# Fitting a minibinder to a shallow site on a Roadblock/LAMTOR2 domain

How do you grip a surface that offers so little to hold? This site, on a Roadblock/LAMTOR2 domain-containing protein from Methanopyri, is largely a helix face of alanine, glycine, serine and threonine, with a pair of isoleucines and a rim of charged side chains. A binder has to cover the nonpolar patches while accommodating the hydroxyls and charges around them.

Every structure and effect described here is a prediction, with no binding measurement behind it.

The target sequence: MIEKILADLNRVEGVVGSLVVSSDGLIVAEAVPPDIDSEIVGAIATTVYGSGERVVDEMELGELEQMLLEATQGKVMIVDVGGEATLVLVVEPDANLGLIRLRAREAAEEIAKQL

The starting 88-residue minibinder: GMTLEEIARGVDEAQRAYPDPLVQQTLRTIRHLLRAAQAIADSPEAGLPASKRKAQNYLDVAEMLLRYAVSLGEIMQAREEARRRNGN

The two are predicted to dock like this:
């Protein structure tokens, strides 16, 4: 179920891989290339997202919906999944972020129904 | 670098010392990573150099996250103490 959603998300042009991580850092589902270690990425992404939530809360901006890390060889998008998990995407540097953001939010909503 | 046992003890100490929710979340994440490292150590492939490198990498990240959690915990404690003084 969730793996199917990740597989579909990975078909979007520019998406390299995706995974779902619980708020405690547990990998719920993954669809990443073998050179990406989901345990490492999941643990770090969970902590990064939690820190972002603290910043948003301190600044009274409501709830954090997503984070984007832009690097020279790619991007990482981290999207809230029902307040209980996060969806992490790795994308190519020139990917269409507008489309990917839309598709990631849709995937996150579907994943949340299955948690 | 810290051993798995040293990291686990540090996690236990930090859990008691720092009630901050982000610290607690980070500590639970570290525990999952330690379990993953132990699973490699308990596997049939444990003796392979690649497996040892992978397990060591998990411990390195766990140690990094523990240092982060403790630093955050100290900051949040200091903020709480300052808030109490100003609220009097």
């Amino acid at each position: 179920m969730i793996e199917k959603i990740l597989a579909d998300l990975n078909r979007v042009e520019g998406v390299v891989g995706s995974l779902v991580v619980s708020s405690d850092g547990l990998i719920v589902a993954e669809a990443v290339p073998p050179d990406i270690d989901s345990e490492i990425v999941g643990a770090i992404a969970t902590t990064v997202y939690g820190s972002g939530e603290r910043v948003v809360d301190e600044m009274e901006l409501g709830e954090l919906e997503q984070m984007l890390l832009e690097a020279t060889q790619g991007k990482v998008m981290i999207v809230d999944v029902g307040g209980e998990a996060t969806l992490v995407l790795v994308v190519e540097p020139d990917a269409n972020l507008g489309l990917i953001r839309l598709r990631a939010r849709e995937a996150a909503e579907e994943i949340a129904k299955q948690l | 670098g810290m051993t798995l046992e040293e990291i686990a003890r540090g996690v236990d100490e930090a859990q008691r010392a720092y009630p901050d929710p982000l610290v607690q979340q980070t500590l639970r994440t570290i525990r999952h990573l330690l379990r993953a490292a132990q699973a490699i150590a308990d596997s049939p492939e444990a003796g392979l150099p690649a497996s040892k490198r992978k397990a060591q990498n998990y411990l390195d990240v766990a140690e990094m996250l523990l240092r982060y959690a403790v630093s955050l915990g100290e900051i949040m404690q200091a903020r709480e103490e300052a808030r109490r003084r100003n609220g009097n």

The binder meets the target mainly through its second and third helices. Each variant is compared with the reference, the best design up to that point. Mutations are always in the binder, and target residues are labelled as such.

## 1. T29->I

Predicted binding is improved by T29->I. In helix 2, the threonine hydrogen-bonds to the backbone of target D24 and rests on target A43. Isoleucine gives up the bond but packs against target D24, A43 and T46, while binder Q25 loses its contact with that T46. Isoleucine keeps threonine's branched shape, and its extra nonpolar surface probably outweighs the lost bond. This becomes the reference.

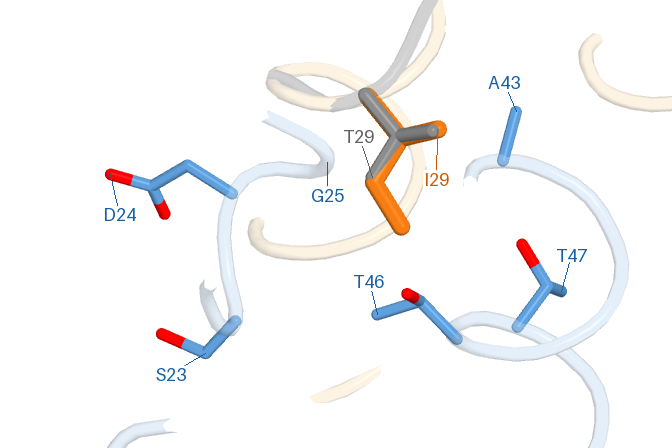
T29->I near target D24, A43 and T46, with the old side chain in gray, the new one in orange and target residues in blue. Only one of the repeated predictions is pictured each time, with dashes for its possible hydrogen bonds; the text goes by what most predictions agree on, which may be fewer bonds.

## 2. L22->N + Q25->N

The calculation disfavors L22->N + Q25->N. In the reference, these helix 2 residues do different jobs: L22 lies on target G50 and R54, and Q25 hydrogen-bonds to the backbone of target S23. The variant cannot be placed reliably on the target. Asparagine may be too polar for the first job or too short for the second. The reference stands.

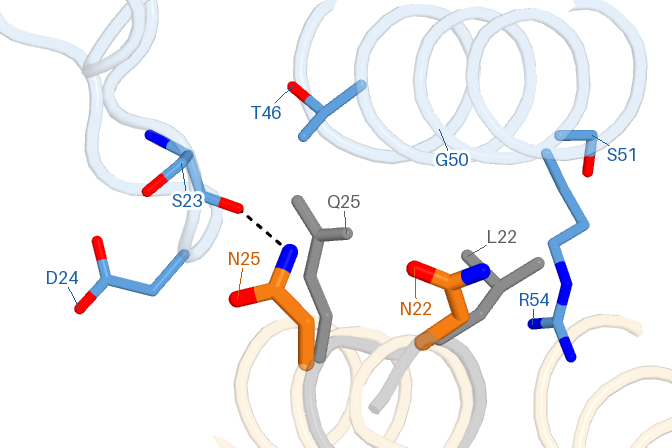
L22->N + Q25->N near target S23, G50 and R54.

## 3. L22->Y + L33->A

With L22->Y + L33->A, predicted affinity is much lower, and the pair is dropped. The leucines cover target G50 and R54 at one end of helix 2 and target A43 farther along. No dependable binding geometry emerges, so crowding by tyrosine and a gap left by alanine are both only possibilities.

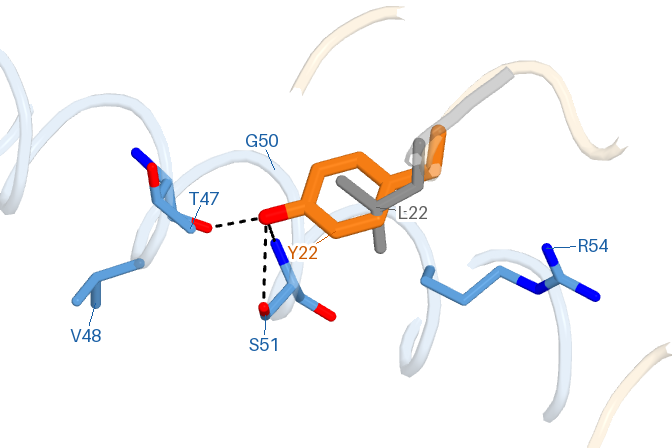
L22->Y near target G50, S51 and R54.

## 4. G1->S + A55->Y

G1->S + A55->Y is predicted to be advantageous and becomes the reference. Neither position, at the N-terminus and in helix 3, touches the target steadily before or after. Elsewhere, binder A36 gains packing on target E39 and binder L33 loses it on target A43. These shifts do not clearly explain the gain, and neither mutation can be credited alone.

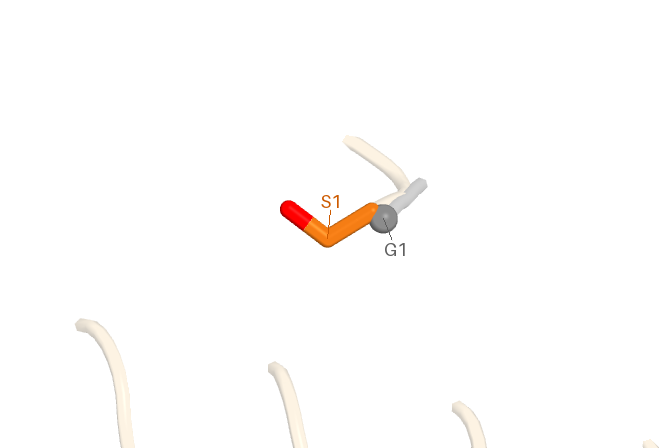
G1->S, with no target residue close enough to draw.

## 5. H32->K + L33->N

The predicted effect of H32->K + L33->N is strongly negative. In the reference, H32 in helix 2 packs on target G25 and L26 and hydrogen-bonds to both the G25 backbone and target E39, which binder L33 also touches. The variant's placement is uncertain. Lysine could pair with a glutamate, but probably cannot reproduce the ring's combination of packing and directed bonds, and asparagine removes nonpolar surface next door. Neither is kept.

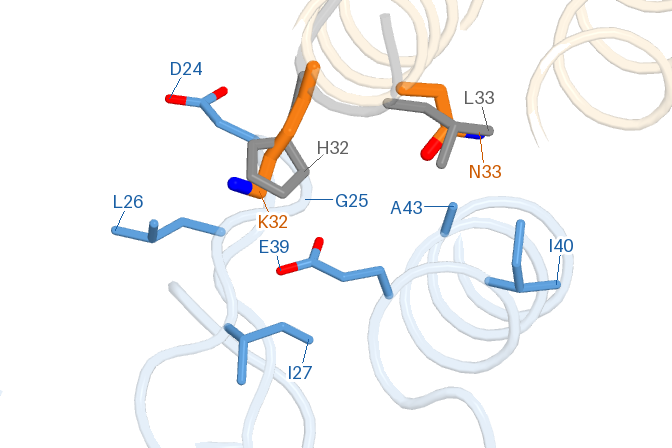
H32->K + L33->N near target G25, L26 and E39.

## 6. Q77->R

Q77->R leaves predicted binding essentially unchanged. This helix 3 position has no steady target contact as either glutamine or arginine, so the added charge appears to have no partner across the interface. The reference keeps Q77.

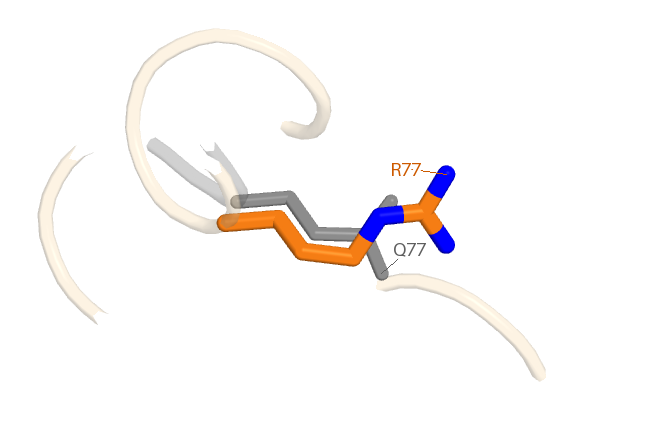
Q77->R, with no target residue near enough to show.

## 7. T26->I + R53->Q

Predicted affinity is higher with T26->I + R53->Q. In helix 2, T26 only grazes target T47, whereas isoleucine packs against it, plausibly covering the target threonine's methyl group. Binder position 53, in helix 3, makes no steady contact in either form. The new packing is the visible change, though the pair does not isolate it. Both mutations enter the reference.

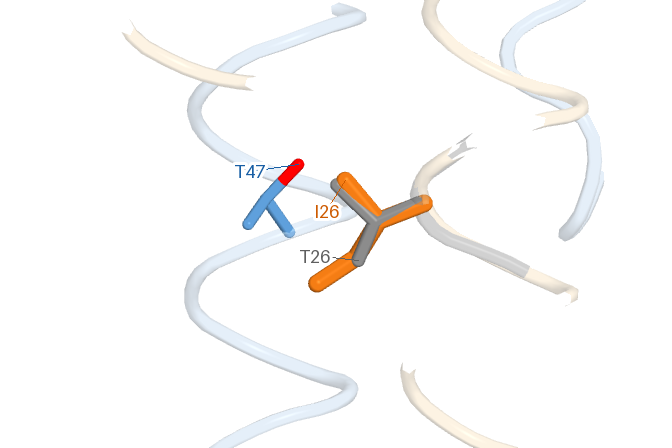
T26->I beside target T47.

## 8. N57->E

N57->E is predicted to be tolerated, without a gain. Both side chains merely brush target I40 from helix 3, and an isoleucine offers a carboxylate nothing to pair with. Binder L33 picks up packing on target E39, but the reference stays as it is.

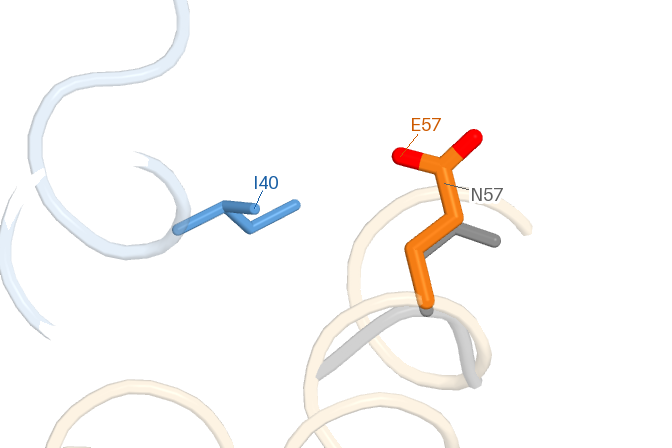
N57->E beside target I40.

## 9. L22->I + R28->H

L22->I + R28->H is heavily disfavored by the calculation. The reference has L22 on target G50 and R54, while R28, also in helix 2, packs against target D24 and forms a salt bridge with it. The variant yields no trustworthy model of the complex. Histidine is shorter than arginine and mostly neutral, so it probably cannot keep the bridge, and isoleucine's different branching may add to the cost. Both are discarded.

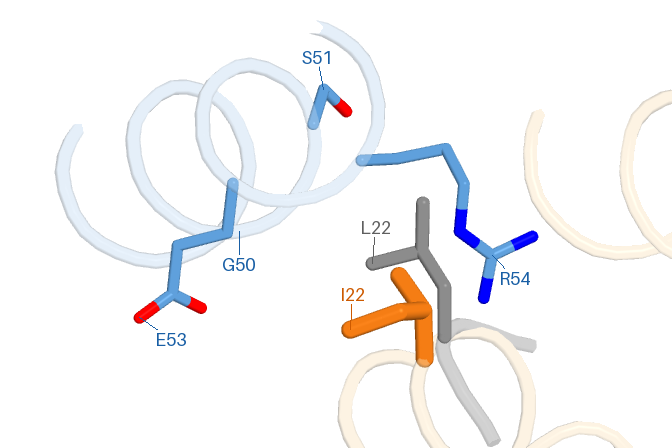
L22->I near target G50 and R54.

## 10. R28->H + I29->L

Predicted binding is sharply reduced by R28->H + I29->L, so the reference holds. H28 still packs on target D24, but the salt bridge is gone. L29 keeps target D24 and T46 yet loses A43, suggesting that branching matters even between isomers. Binder L33 gains contact with target E39, but the two losses seem to dominate, in unknown proportion.

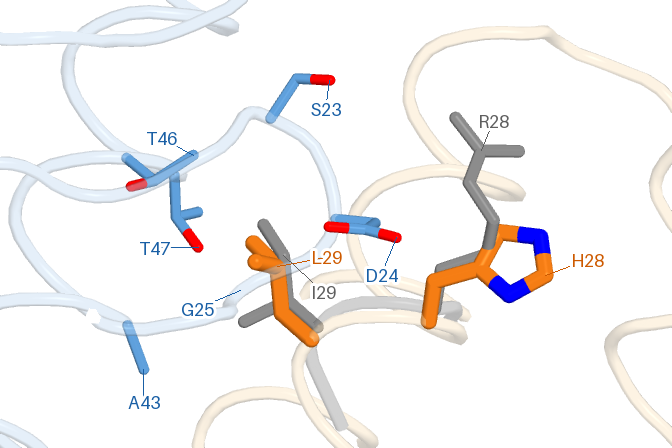
R28->H + I29->L near target D24, A43 and T46.

## 11. K54->Q + Y68->R

K54->Q + Y68->R, both in helix 3, is predicted to be very damaging. Q54 gains a hydrogen bond to target D37, which the lysine hardly reaches. However, Y68 packs on target T47 and hydrogen-bonds to target S51, while arginine only skims T47. Binder R28 and A36 also lose packing on target D24 and E39, respectively. One new bond apparently cannot repay these losses, and the pair is set aside.

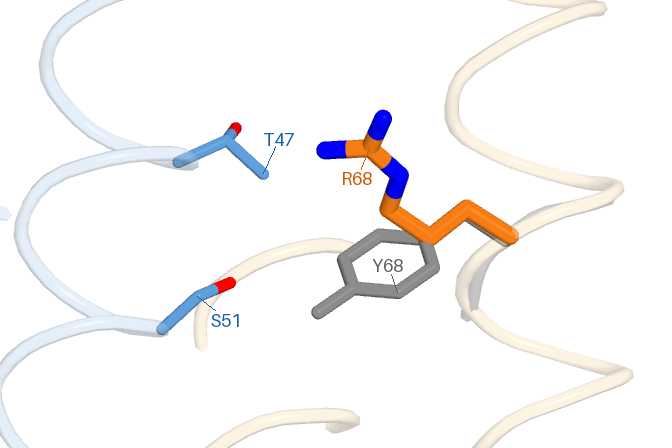
Y68->R near target T47 and S51.

## 12. L65->E + R79->I

For L65->E + R79->I, predicted affinity is about the same. In helix 3, glutamate preserves the leucine's packing on target T47 and adds a hydrogen bond to it. Isoleucine forfeits the salt bridge from R79 to target E58, and binder L33 gains contact with target E39. Gains and losses may cancel, or each may be small. The reference is retained.

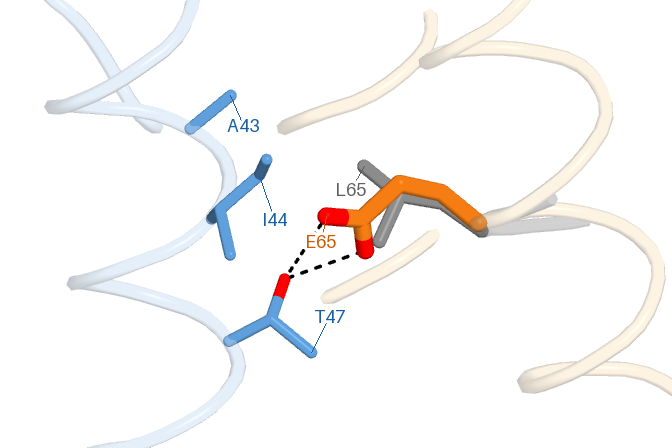
L65->E near target A43, I44 and T47.

## 13. I26->H + L65->A

The predicted effect of I26->H + L65->A is negative and large. I26 and L65 pack on target T47 from different helices, and with both replaced the binder has no well-defined position. A polar ring and a lone methyl group probably cover this threonine poorly. Glutamate, which keeps the contact from position 65, has a reach that alanine lacks. Neither mutation is carried forward.

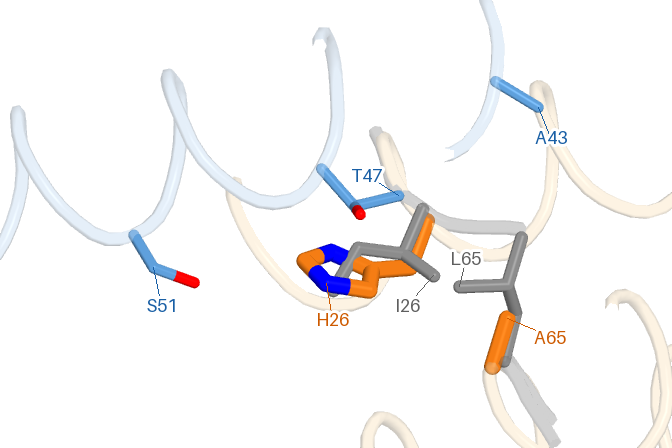
I26->H + L65->A near target A43, T47 and S51.

## 14. I29->F

I29->F alone lowers predicted affinity steeply. Phenylalanine keeps target T46 and reaches G25, but loses the isoleucine's contacts with target D24 and A43. Binder H32 also loses its hydrogen bond to the target G25 backbone, although binder L33 gains packing on target E39. The ring seems too bulky for this space and disturbs a neighbor. I29 stays.

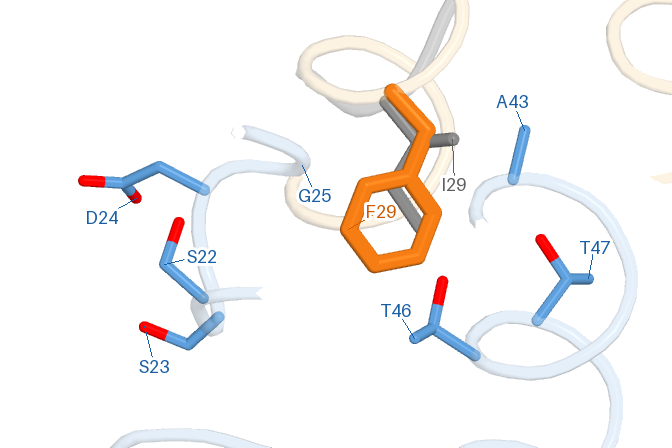
I29->F near target D24, G25, A43 and T46.

## 15. L22->F + L33->I

Predicted binding is reduced with L22->F + L33->I. Phenylalanine stays on target G50 but trades target R54 for S51. I33 packs on target E39, which the leucine only brushes, and binder Q25 adds packing on target S23. Losing contact with the arginine's long side chain may be the cost, though either mutation could be responsible. Both leucines remain.

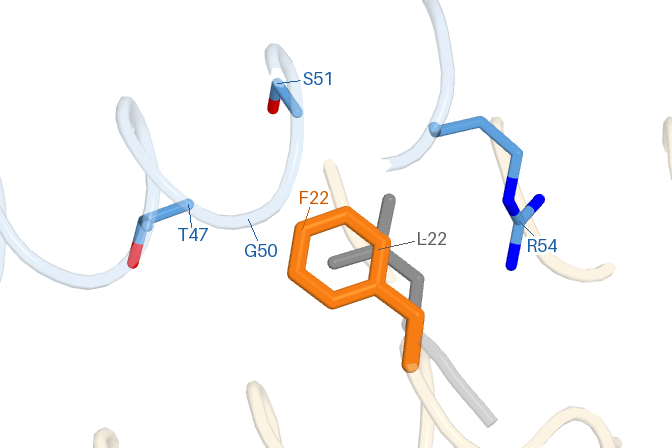
L22->F near target G50, S51 and R54.

## 16. M76->E

The calculation favors M76->E, which becomes the reference. In helix 3, methionine makes marginal contact with target R54, and glutamate has no steady target contact. Longer-range attraction to the arginine is conceivable, but no salt bridge appears. Binder L33 gains packing on target E39, as it also does in neutral and disfavored variants, so the contacts leave this gain unexplained.

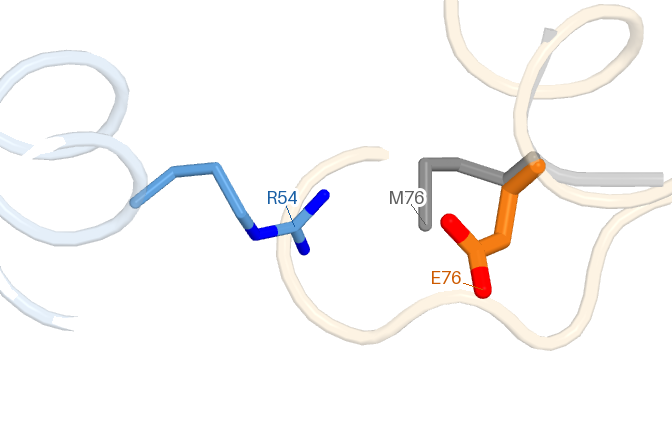
M76->E near target R54.

## 17. I29->F + L33->W

I29->F + L33->W is predicted to be severely damaging and is not kept. Large rings replace the side chains that pack on target D24, A43 and T46 (I29) and on target E39 (L33), and no reliable arrangement is found. Since I29->F is strongly disfavored alone, this says little about tryptophan.

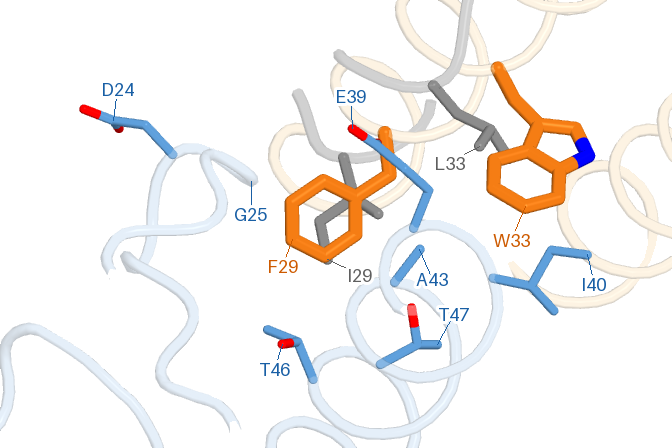
I29->F + L33->W near target D24, E39, A43 and T46.

## 18. Y58->H + V61->I

Predicted affinity is far lower for Y58->H + V61->I, both in helix 3. Y58 hydrogen-bonds to target D37 and packs on target D37, E39 and I40, while histidine retains only I40. V61 spans target I40 and I44, but isoleucine touches only I44. Binder L33 and A36 both lose target E39. The shorter ring and the enlarged aliphatic side chain may together unseat this edge of the interface. The reference is unchanged.

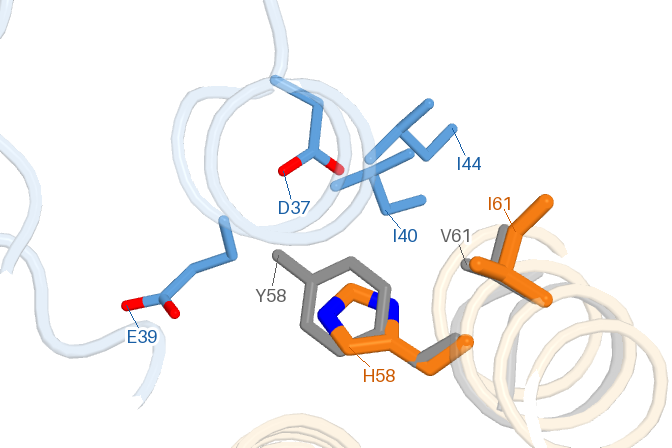
Y58->H + V61->I near target D37, E39, I40 and I44.

## The best design

The best design is variant 16, carrying G1->S + T26->I + T29->I + R53->Q + A55->Y + M76->E. Its predicted binding is greatly improved over the start, and its interface is modelled with confidence.

Its sequence: SMTLEEIARGVDEAQRAYPDPLVQQILRIIRHLLRAAQAIADSPEAGLPASKQKYQNYLDVAEMLLRYAVSLGEIEQAREEARRRNGN

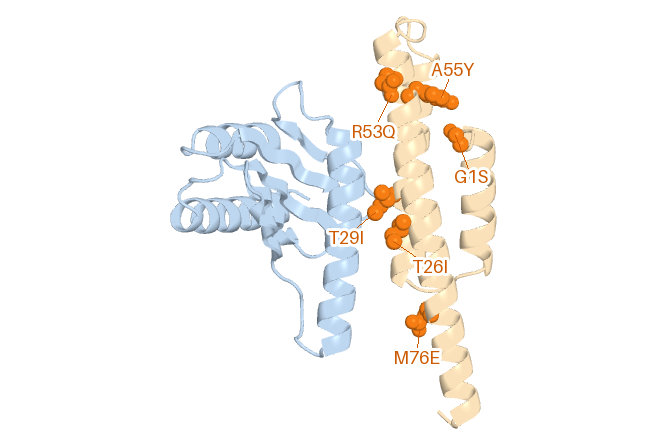
The final complex, with the target in pale blue, the binder in pale orange and side chains that differ from the start as orange spheres.

## What this target wants

The predictions favor closely fitting aliphatic side chains over the target's helix face. The clearest case is binder position 29, against target D24, A43 and T46, where isoleucine outperforms both threonine and phenylalanine. Binder I26 and L65 cover target T47, although glutamate at 65 is tolerated alongside R79->I. Binder V61 and M64 cover the target's isoleucines, and L22 lies over target G50 and R54.

Around this center, the favored designs keep residues that both pack and make polar bonds: R28 with target D24, H32 with target G25 and E39, Y58 with target D37, and Y68 with target T47 and S51. Binder Q25 bonds to the target S23 backbone. Support for these residues, and for L22, comes from paired mutations, so their individual weights are uncertain. The salt bridge from binder D20 to target R54 is untested, and the one from binder R79 to target E58 may be dispensable.

The calculations argue against a bulky ring at binder position 29, thinning the cover on target T47, and replacing the dual-purpose residues with side chains that do only part of their job. Changes outside the steady contacts can also raise predicted affinity, for reasons the contacts do not reveal.